Engineer: A lysine juts from a helix at this site, with leucines and a β-strand nearby. It belongs to our target, a Eubacteriales domain of unknown function based on an E. rectale gene description.

Target: MYTEAYKKLERSLTDNITEAQAKLGYSKNTMQFCYPLRTLNHFFNSEWEADEMNKALQEFIDFVAPRFGETRIEYKEHRFCFYLSEAAPTYVHEHKEKNEFIFELIQLLLKPDTSLETVTSFFKEWDKNCVIKEVNNDEFDILITFTDRDDPYYYCFKDEELQIVYHRFLPEDYEDFGF

Starting nanobody: EVQLVESGGGLVQPGGSLRLSCAASGFTLNSDSVIHWVRRAPGKGEELVARLYLESGATYYADSVKGRFTISADISKNTAYLQMNSLRVEDTAVYYCARNEVYWDGDYLIVGRPHWGQGTLVTVSS

The two are predicted to dock like this:
């Protein structure tokens, strides 16, 4: 039983659901999230192939069923896709903590006049010791990480004339893209 | 020319009602659209009052207006609305509508910059 890995994966799915709800509004719809096999191996501290990972994920879907309801998984194109019933977004919506960082970040990005300066100031309100790194590649201008919060993500932004591009990465996924 | 034009503001007594309109021209309110009503009271900063996600129909309301205000849209008229009931003196503000698009570009969810209306003044006074 890989209870700590299951908790990390549930957190990742919960964060993905929260972000989608903040960006698109809450509705009673099914959802889909896909993870590369390598990312899942990081959660399990393993080097499994797809068949062995699938067995572990079958145990995971039983672990989250009391909260997420029915979950179906499918392996395709070197990724495991989780097909969540409407129970999962319902659970997350009903149990969302007040002042959830990811939700509040999306609310900020939807405000008129939001800039990278506004975004960086917002992160500092949550963690005065957050690290803001200029990355200046074709994809992003800055990368922000937390230091004093238990938050594992790389938060990446690019300020373009007509839009702000935002993506939240698990560090392993960011490194794999080779920015 | 891309425009959002608010109308329907004015002077109203406490307990009264107003309906604000936000007419879009030069572009179409479509399923990717997110509509915002924001207000600025004298000497105060911005407050998000209501939001409507056109694709899902989901809404958000500030706690200060929940149960009294209703956001809606009529796509055939390319217009969004804010129905304001049971108005209070503290609702006095300039009300702005704004629209942006939220859409997928591959795996990235893109948040477009908003277009703003010019605002319409609502005064609640006896």
């Amino acid at each position: 039983m890989y209870t700590e890995a299951y908790k990390k994966l549930e957190r990742s799915l919960t964060d993905n659901i929260t972000e989608a709800q903040a960006k698109l509004g809450y509705s009673k719809n099914t959802m889909q999230f896909c993870y590369p096999l390598r990312t899942l191996n990081h959660f399990f501290n393993s080097e499994w192939e797809a068949d062995e990972m699938n067995k572990a994920l079958q145990e995971f879907i039983d672990f989250v069923a009391p909260r997420f309801g029915e979950t179906r998984i499918e392996y395709k194109e070197h990724r495991f896709c989780f097909y969540l019933s409407e129970a999962a977004p319902t659970y997350v919506h009903e149990h969302k903590e007040k002042n959830e960082f990811i939700f509040e970040l999306i609310q900020l990005l939807l405000k008129p006049d939001t800039s990278l300066e506004t975004v960086t100031s917002f992160f500092k309100e949550w963690d005065k010791n957050c690290v803001i790194k200029e990355v200046n590649n074709d994809e992003f201008d800055i990368l922000i990480t937390f230091t004093d919060r238990d938050d594992p993500y790389y938060y990446c932004f690019k300020d373009e004339e007509l839009q702000i591009v935002y993506h939240r990465f698990l560090p392993e996924d960011y490194e794999d893209f080779g920015f | 020319e891309v425009q959002l034009v608010e109308s329907g503001g004015g002077l109203v007594q406490p307990g009264g009602s107003l309906r604000l309109s936000c007419a879009a021209s030069g572009f179409t309110l479509n399923s990717d659209s997110v509509i915002h009503w924001v207000r600025r009271a004298p000497g105060k900063g911005e407050e998000l009052v209501a939001r409507l996600y056109l694709e899902s129909g989901a809404t958000y309301y500030a706690d200060s207006v929940k149960g009294r205000f209703t956001i809606s849209a009529d796509i055939s008229k390319n217009t969004a609305y804010l129905q304001m009931n049971s108005l209070r003196v503290e609702d006095t503000a300039v009300y702005y509508c704004a629209r942006n698009e939220v859409y997928w570009d591959g795996d990235y969810l893109i948040v477009g910059r908003p277009h703003w209306g010019q605002g319409t003044l609502v005064t609640v006074s006896s």

Analyst: All structures and outcomes here are computed, and none has been measured. Numbering runs sequentially along each chain, without an antibody scheme. The binder's CDR3 loop pairs with the target backbone at Leu162 and Ile164, while CDR2 lies against that lysine, Lys23, and its neighbours. This starting design is the current lead.

Engineer: Will changing proline 114 to isoleucine, in CDR3, let the binder engage the target more strongly?

Analyst: No, far less strongly, the predictions say. The proline rests against target Pro112, and the variant has no reliable placement. A bulkier, branched side chain may not fit there.

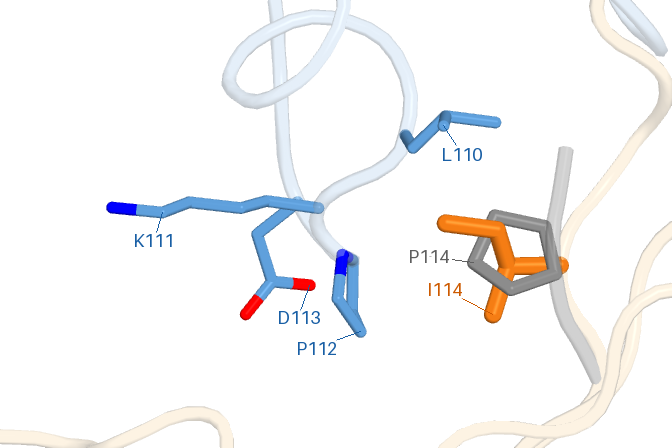
Proline 114 (gray) to isoleucine (orange), overlaid on the earlier pose, with target Lys111 and Pro112 in blue. These views use one predicted model apiece and draw its polar contacts as dashes; the text goes by what most predictions agree on, which may be fewer bonds.

Engineer: Would leucine 109 to tyrosine with arginine 113 to isoleucine, both in CDR3, strengthen the grip?

Analyst: No, the predicted grip is far weaker, with no dependable pose. In the current lead, binder Leu109 touches target Lys23. Arg113 forms a salt bridge with target Asp159, hydrogen-bonds to the backbone of Glu160 and Glu161, and pairs backbones with Leu162. Isoleucine cannot supply arginine's polar contacts, though either replacement could be responsible.

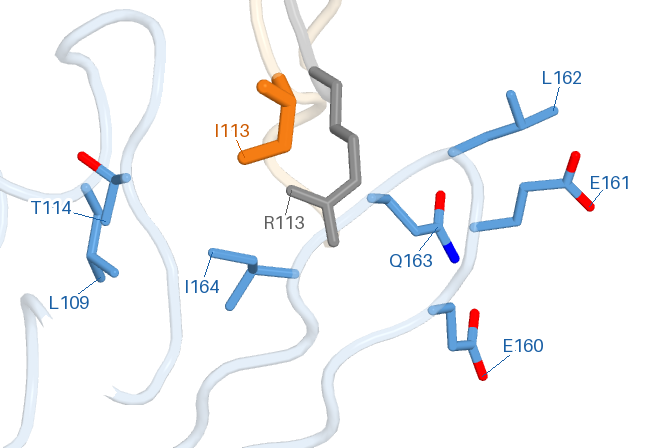
Arginine 113 to isoleucine, overlaid on the earlier pose beside target Glu160, Glu161 and Leu162.

Engineer: What would you expect from asparagine 100 to aspartate with valine 111 to isoleucine, also in CDR3?

Analyst: Expect much weaker binding. Asn100 only grazes target Leu110, while Val111 sits against target Leu109 and Leu110 and pairs backbones with Ile164. A charge near those leucines or the added bulk might hurt, but the variant's pose is too uncertain to tell.

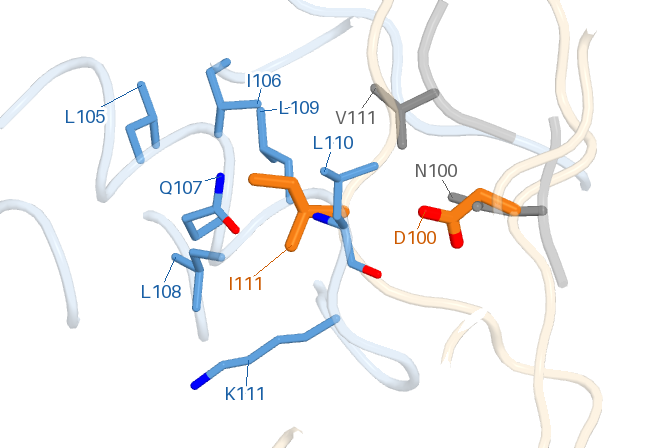
Valine 111 to isoleucine and asparagine 100 to aspartate, overlaid on the earlier pose near target Leu109 and Leu110.

Engineer: After alanine 58 to serine, aspartate 107 to leucine and isoleucine 110 to valine, does binding go down?

Analyst: Yes, predicted binding goes down, and no clear pose emerges. Ala58 in CDR2 touches target Gly25. In CDR3, Asp107 brushes target His167, and Ile110 covers Gln163 and Val165. Valine may cover that strand less well, but the effects cannot be separated.

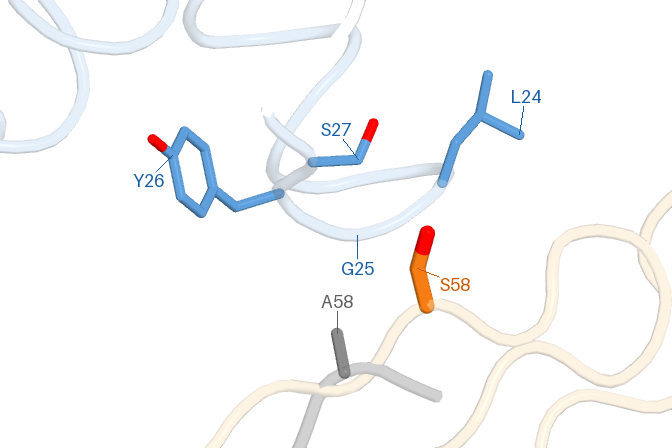
Alanine 58 to serine, near target Gly25 and Tyr26.

Engineer: Imagine the current lead with only alanine 58 to asparagine and arginine 113 to asparagine. How would its affinity compare?

Analyst: Its predicted affinity is lower, and its placement is uncertain. Asparagine puts a larger, polar group by target Gly25. At 113 it lacks the charge and reach of arginine's bridge to target Asp159. Either could matter.

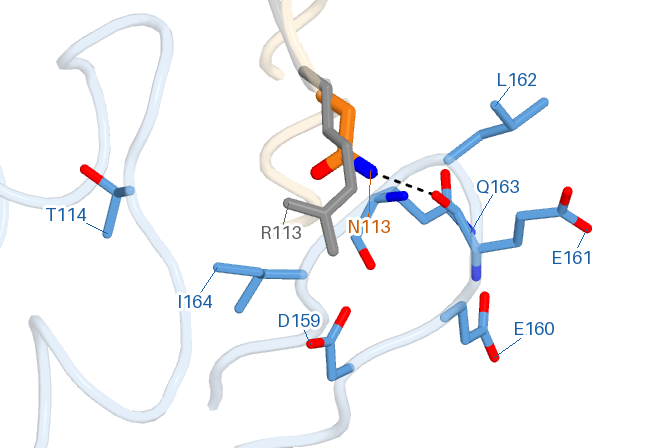
Arginine 113 to asparagine, near target Asp159, Glu160 and Glu161.

Engineer: Tell me whether alanine 58 to tryptophan with arginine 113 to tryptophan raises, lowers or preserves binding.

Analyst: It lowers predicted binding sharply. Large rings replace both the small contact with target Gly25 and the positive charge beside the target's acidic loop. Crowding and lost attraction are plausible, although there is no trustworthy pose to check.

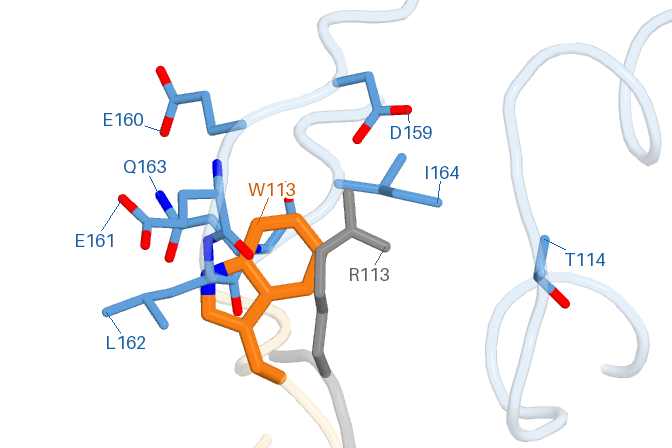
Arginine 113 to tryptophan, overlaid on the earlier pose beside target Asp159 through Leu162.

Engineer: Will serine 56 to arginine in CDR2, with tyrosine 103 to phenylalanine in CDR3, make the binder engage more strongly?

Analyst: No, less strongly as modelled, with the complex left unresolved. Ser56 hydrogen-bonds to the backbone of target Leu24, and Tyr103 to target Gln163. Phenylalanine has no hydroxyl and arginine is much longer than serine, so both bonds may be at risk.

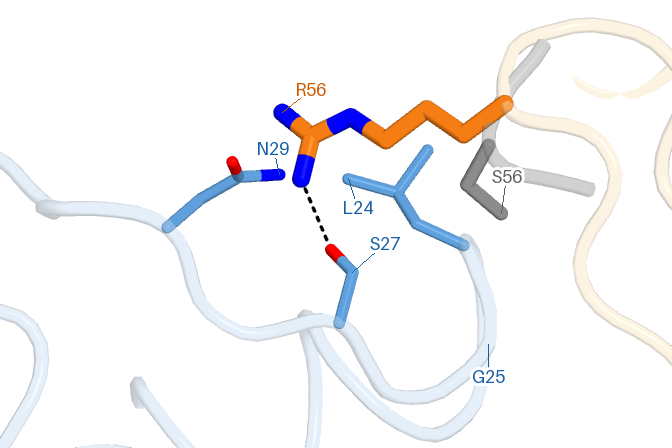
Serine 56 to arginine, near target Leu24 and Gly25.

Engineer: Would alanine 58 to threonine alone tighten the grip?

Analyst: No, predicted binding stays roughly where it was. Threonine keeps the contact with target Gly25 and adds a hydrogen bond to the backbone of Tyr26. That bond may only repay the cost of taking the hydroxyl out of water. The starting design remains the current lead.

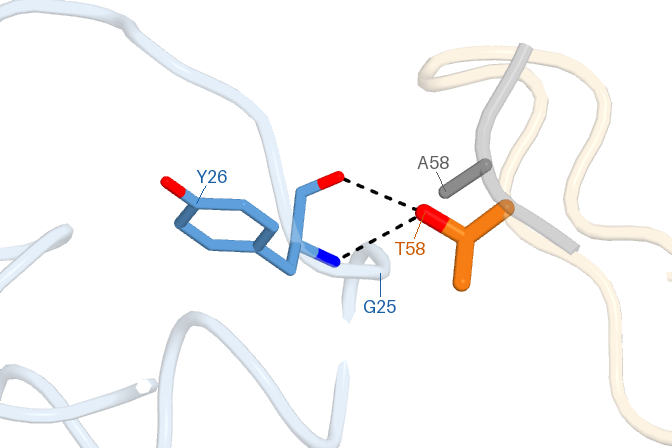
Alanine 58 to threonine, beside target Gly25 and Tyr26.

Engineer: What should I expect from alanine 58 to phenylalanine with arginine 113 to methionine?

Analyst: Expect weaker binding, likely. Methionine is long and flexible like arginine but cannot form a salt bridge with target Asp159, and phenylalanine may crowd Gly25. Without a settled pose, both explanations are tentative.

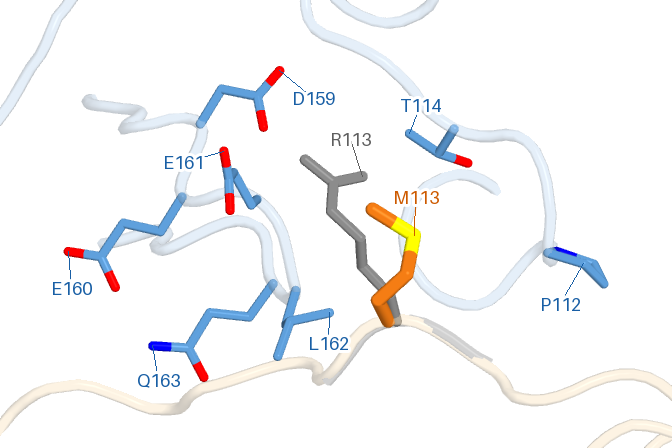
Arginine 113 to methionine, near target Asp159, Glu161 and Leu162.

Engineer: After tyrosine 53 to aspartate, tyrosine 108 to tryptophan and glycine 112 to valine, does binding go down?

Analyst: No, predicted binding rises greatly, and this becomes the current lead. In CDR2, Tyr53 lies over target Lys23 through Gly25 and hydrogen-bonds to the Ala22 backbone. Aspartate trades that for a salt bridge with Lys23, which binder Glu55 now also bridges. In CDR3, the broader Trp108 keeps tyrosine's contacts with target Phe140 and His167 and adds Val165 and Phe169. Position 112 only skims target Leu162 and Gln163 either way.

Elsewhere, Ser56 gains packing against target Leu24, and Trp104 against Glu19. Binder Ala58, Leu109 and Arg113 lose theirs against Gly25, Lys23 and Gln163, respectively. Charge pairing and wider coverage may both help, but no replacement earns the credit alone.

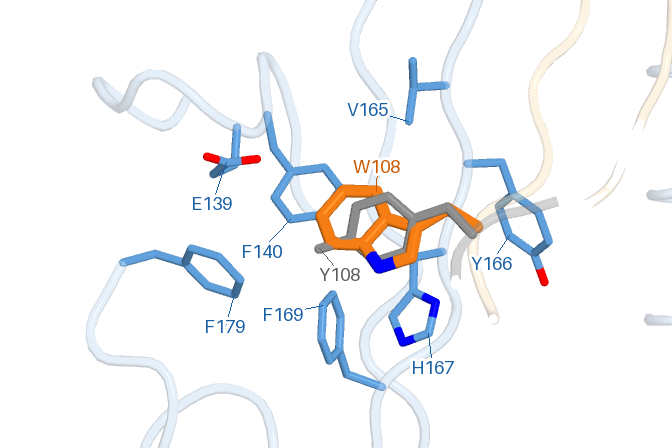
Tyrosine 108 to tryptophan, among target Phe140, Val165, His167 and Phe169.

Engineer: Imagine this lead differing only by proline 114 to alanine. How would affinity compare?

Analyst: Computed affinity is higher, so alanine is carried forward. It touches target Pro112 just as proline does, so the contacts do not explain the gain. Given isoleucine's result, the position may suit a small side chain, and alanine may also relax the backbone.

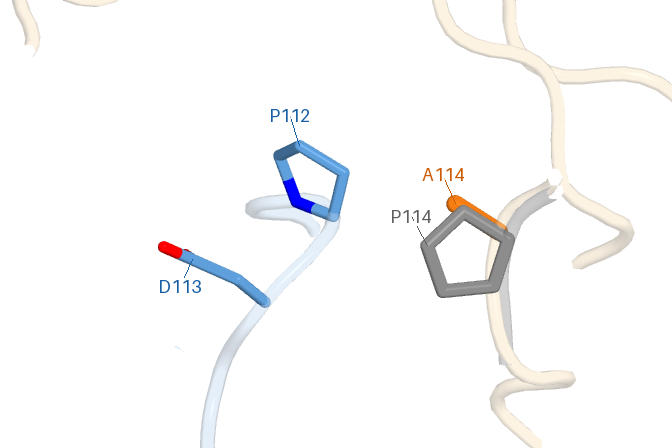
Proline 114 to alanine, beside target Pro112 and Asp113.

Engineer: Does valine 102 to glutamine, in CDR3, raise, lower or preserve binding?

Analyst: It lowers predicted binding severely, leaving no credible pose. Val102 nestles against target Lys23 and Leu110, and its backbone hydrogen-bonds to Lys23. A longer, polar side chain probably fits poorly between the leucine and the lysine's hydrocarbon stem.

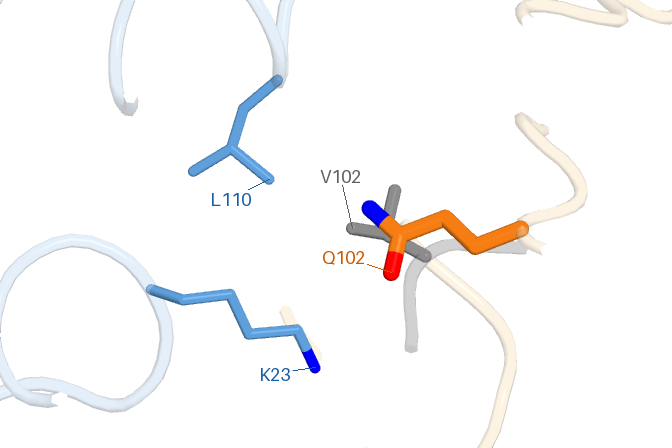
Valine 102 to glutamine, overlaid on the earlier pose with target Lys23 and Leu110.

Engineer: Will serine 56 to histidine, arginine 113 to tryptophan and alanine 114 to methionine give stronger engagement?

Analyst: No, modelled engagement is far weaker. In the current lead, Ser56 bonds to the backbone of target Leu24, Arg113 pairs with and lies against Leu162, and Ala114 meets Pro112. Every replacement adds bulk, which suggests crowding, but the variant cannot be placed reliably.

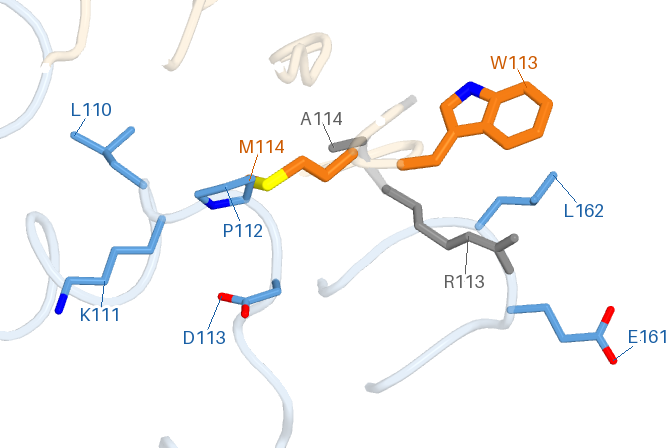
Arginine 113 to tryptophan and alanine 114 to methionine, overlaid on the earlier pose near target Pro112 and Leu162.

Engineer: Would aspartate 53 to isoleucine with tryptophan 108 to lysine strengthen the grip?

Analyst: Yes, it strengthens predicted binding, and both enter the current lead. Ile53 gives up the salt bridge to target Lys23, which Glu55 still pairs with, and makes a hydrophobic contact with target Leu110. Lys108 leaves target Phe140 and Phe169, keeps Val165 and His167, and gains a salt bridge with Glu139. Binder Asp107 loses a backbone hydrogen bond to His167. The new contacts seem to outweigh the losses, though each replacement's share is unknown.

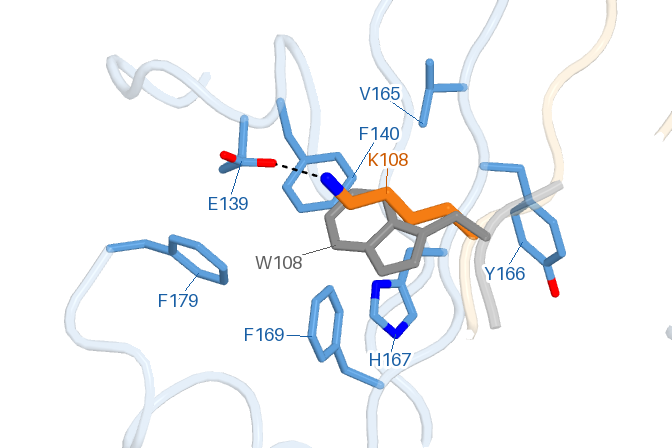
Tryptophan 108 to lysine, among target Glu139, Phe140, Val165 and His167.

Engineer: What would you expect from glutamate 55 to aspartate in CDR2, with tryptophan 104 to phenylalanine in CDR3?

Analyst: Expect far weaker binding. The shorter Asp55 loses the salt bridge to target Lys23 and most of its contact with Leu24. Phe104 lies against Lys23 instead of Glu19, and Ile53 comes away from target Leu110. Leaving the lysine without its acidic partner is a plausible cause, but the smaller ring may contribute.

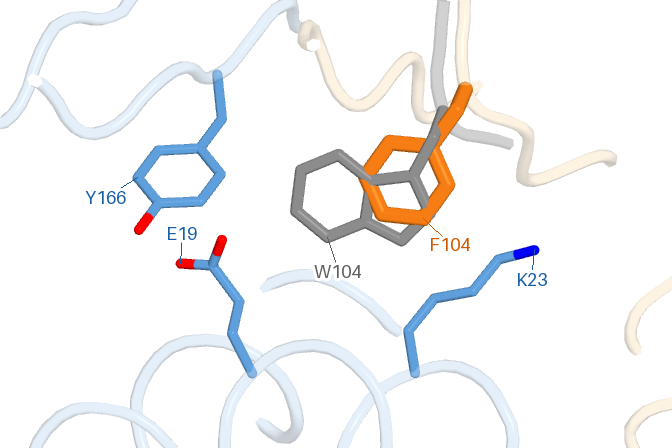
Tryptophan 104 to phenylalanine, near target Glu19, Lys23 and Tyr166.

Engineer: After serine 56 to phenylalanine, does binding go down?

Analyst: Yes, predicted binding goes down. Phenylalanine still touches target Leu24 but loses serine's hydrogen bond to its backbone. Ile53 also parts from target Leu110, and Glu55 from Leu24, suggesting that the ring unsettles CDR2.

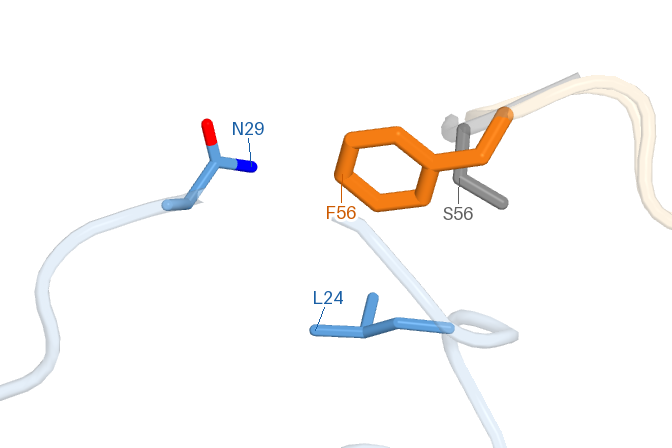
Serine 56 to phenylalanine, beside target Leu24 and Asn29.

Engineer: Imagine the current lead with valine 111 to isoleucine and valine 112 to glycine. How would affinity compare?

Analyst: Predicted affinity is comparable, so the lead stays. Ile111 keeps the contact with target Leu109 and the backbone bond to Ile164, and now also packs against Ile164. Position 112 still hardly reaches the target, while Ile53 loses target Leu110 and Ala114 loses Pro112. Isoleucine's tolerance here hints that aspartate 100 is the problem in the earlier pair, although the backgrounds differ.

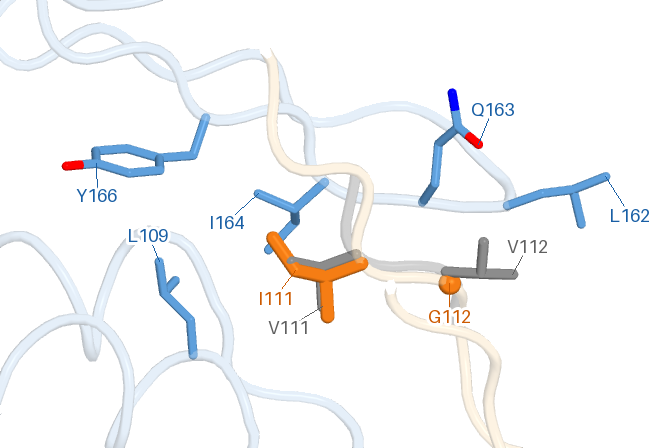
Valine 111 to isoleucine and valine 112 to glycine, near target Leu109, Leu162 and Ile164.

Engineer: Which design comes out best overall?

Analyst: The one carrying tyrosine 53 to isoleucine, tyrosine 108 to lysine, glycine 112 to valine and proline 114 to alanine. It is predicted to bind far better than the start, with a well-defined interface.

Its sequence: EVQLVESGGGLVQPGGSLRLSCAASGFTLNSDSVIHWVRRAPGKGEELVARLILESGATYYADSVKGRFTISADISKNTAYLQMNSLRVEDTAVYYCARNEVYWDGDKLIVVRAHWGQGTLVTVSS

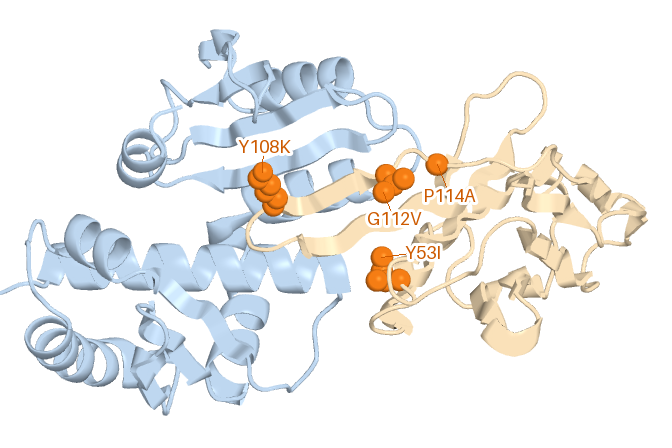
The whole final complex, with the target pale blue, the binder pale orange and side chains that differ from the start as orange spheres.

Engineer: What does this target want from a binder?

Analyst: The predictions favor a CDR3 running along the target strand, with binder Leu109, Val111 and Arg113 pairing backbones with target Tyr166, Ile164 and Leu162. Aliphatic side chains fill in around it: binder Ile110 on target Val165, Val111 on target Leu109, and Val102 and Ile53 on target Leu110.

They also favor polar groups of suitable reach: Glu55 for target Lys23, Lys108 for Glu139, Arg51 for Gln107 and a small Ser56 for the Leu24 backbone. Against target Pro112, alanine is the preferred residue at 114.

They argue against isoleucine at 114, glutamine at 102 and a large side chain at 56. Keeping Arg113, Glu55 and Trp104 also looks prudent, although the evidence for those comes only from combined replacements.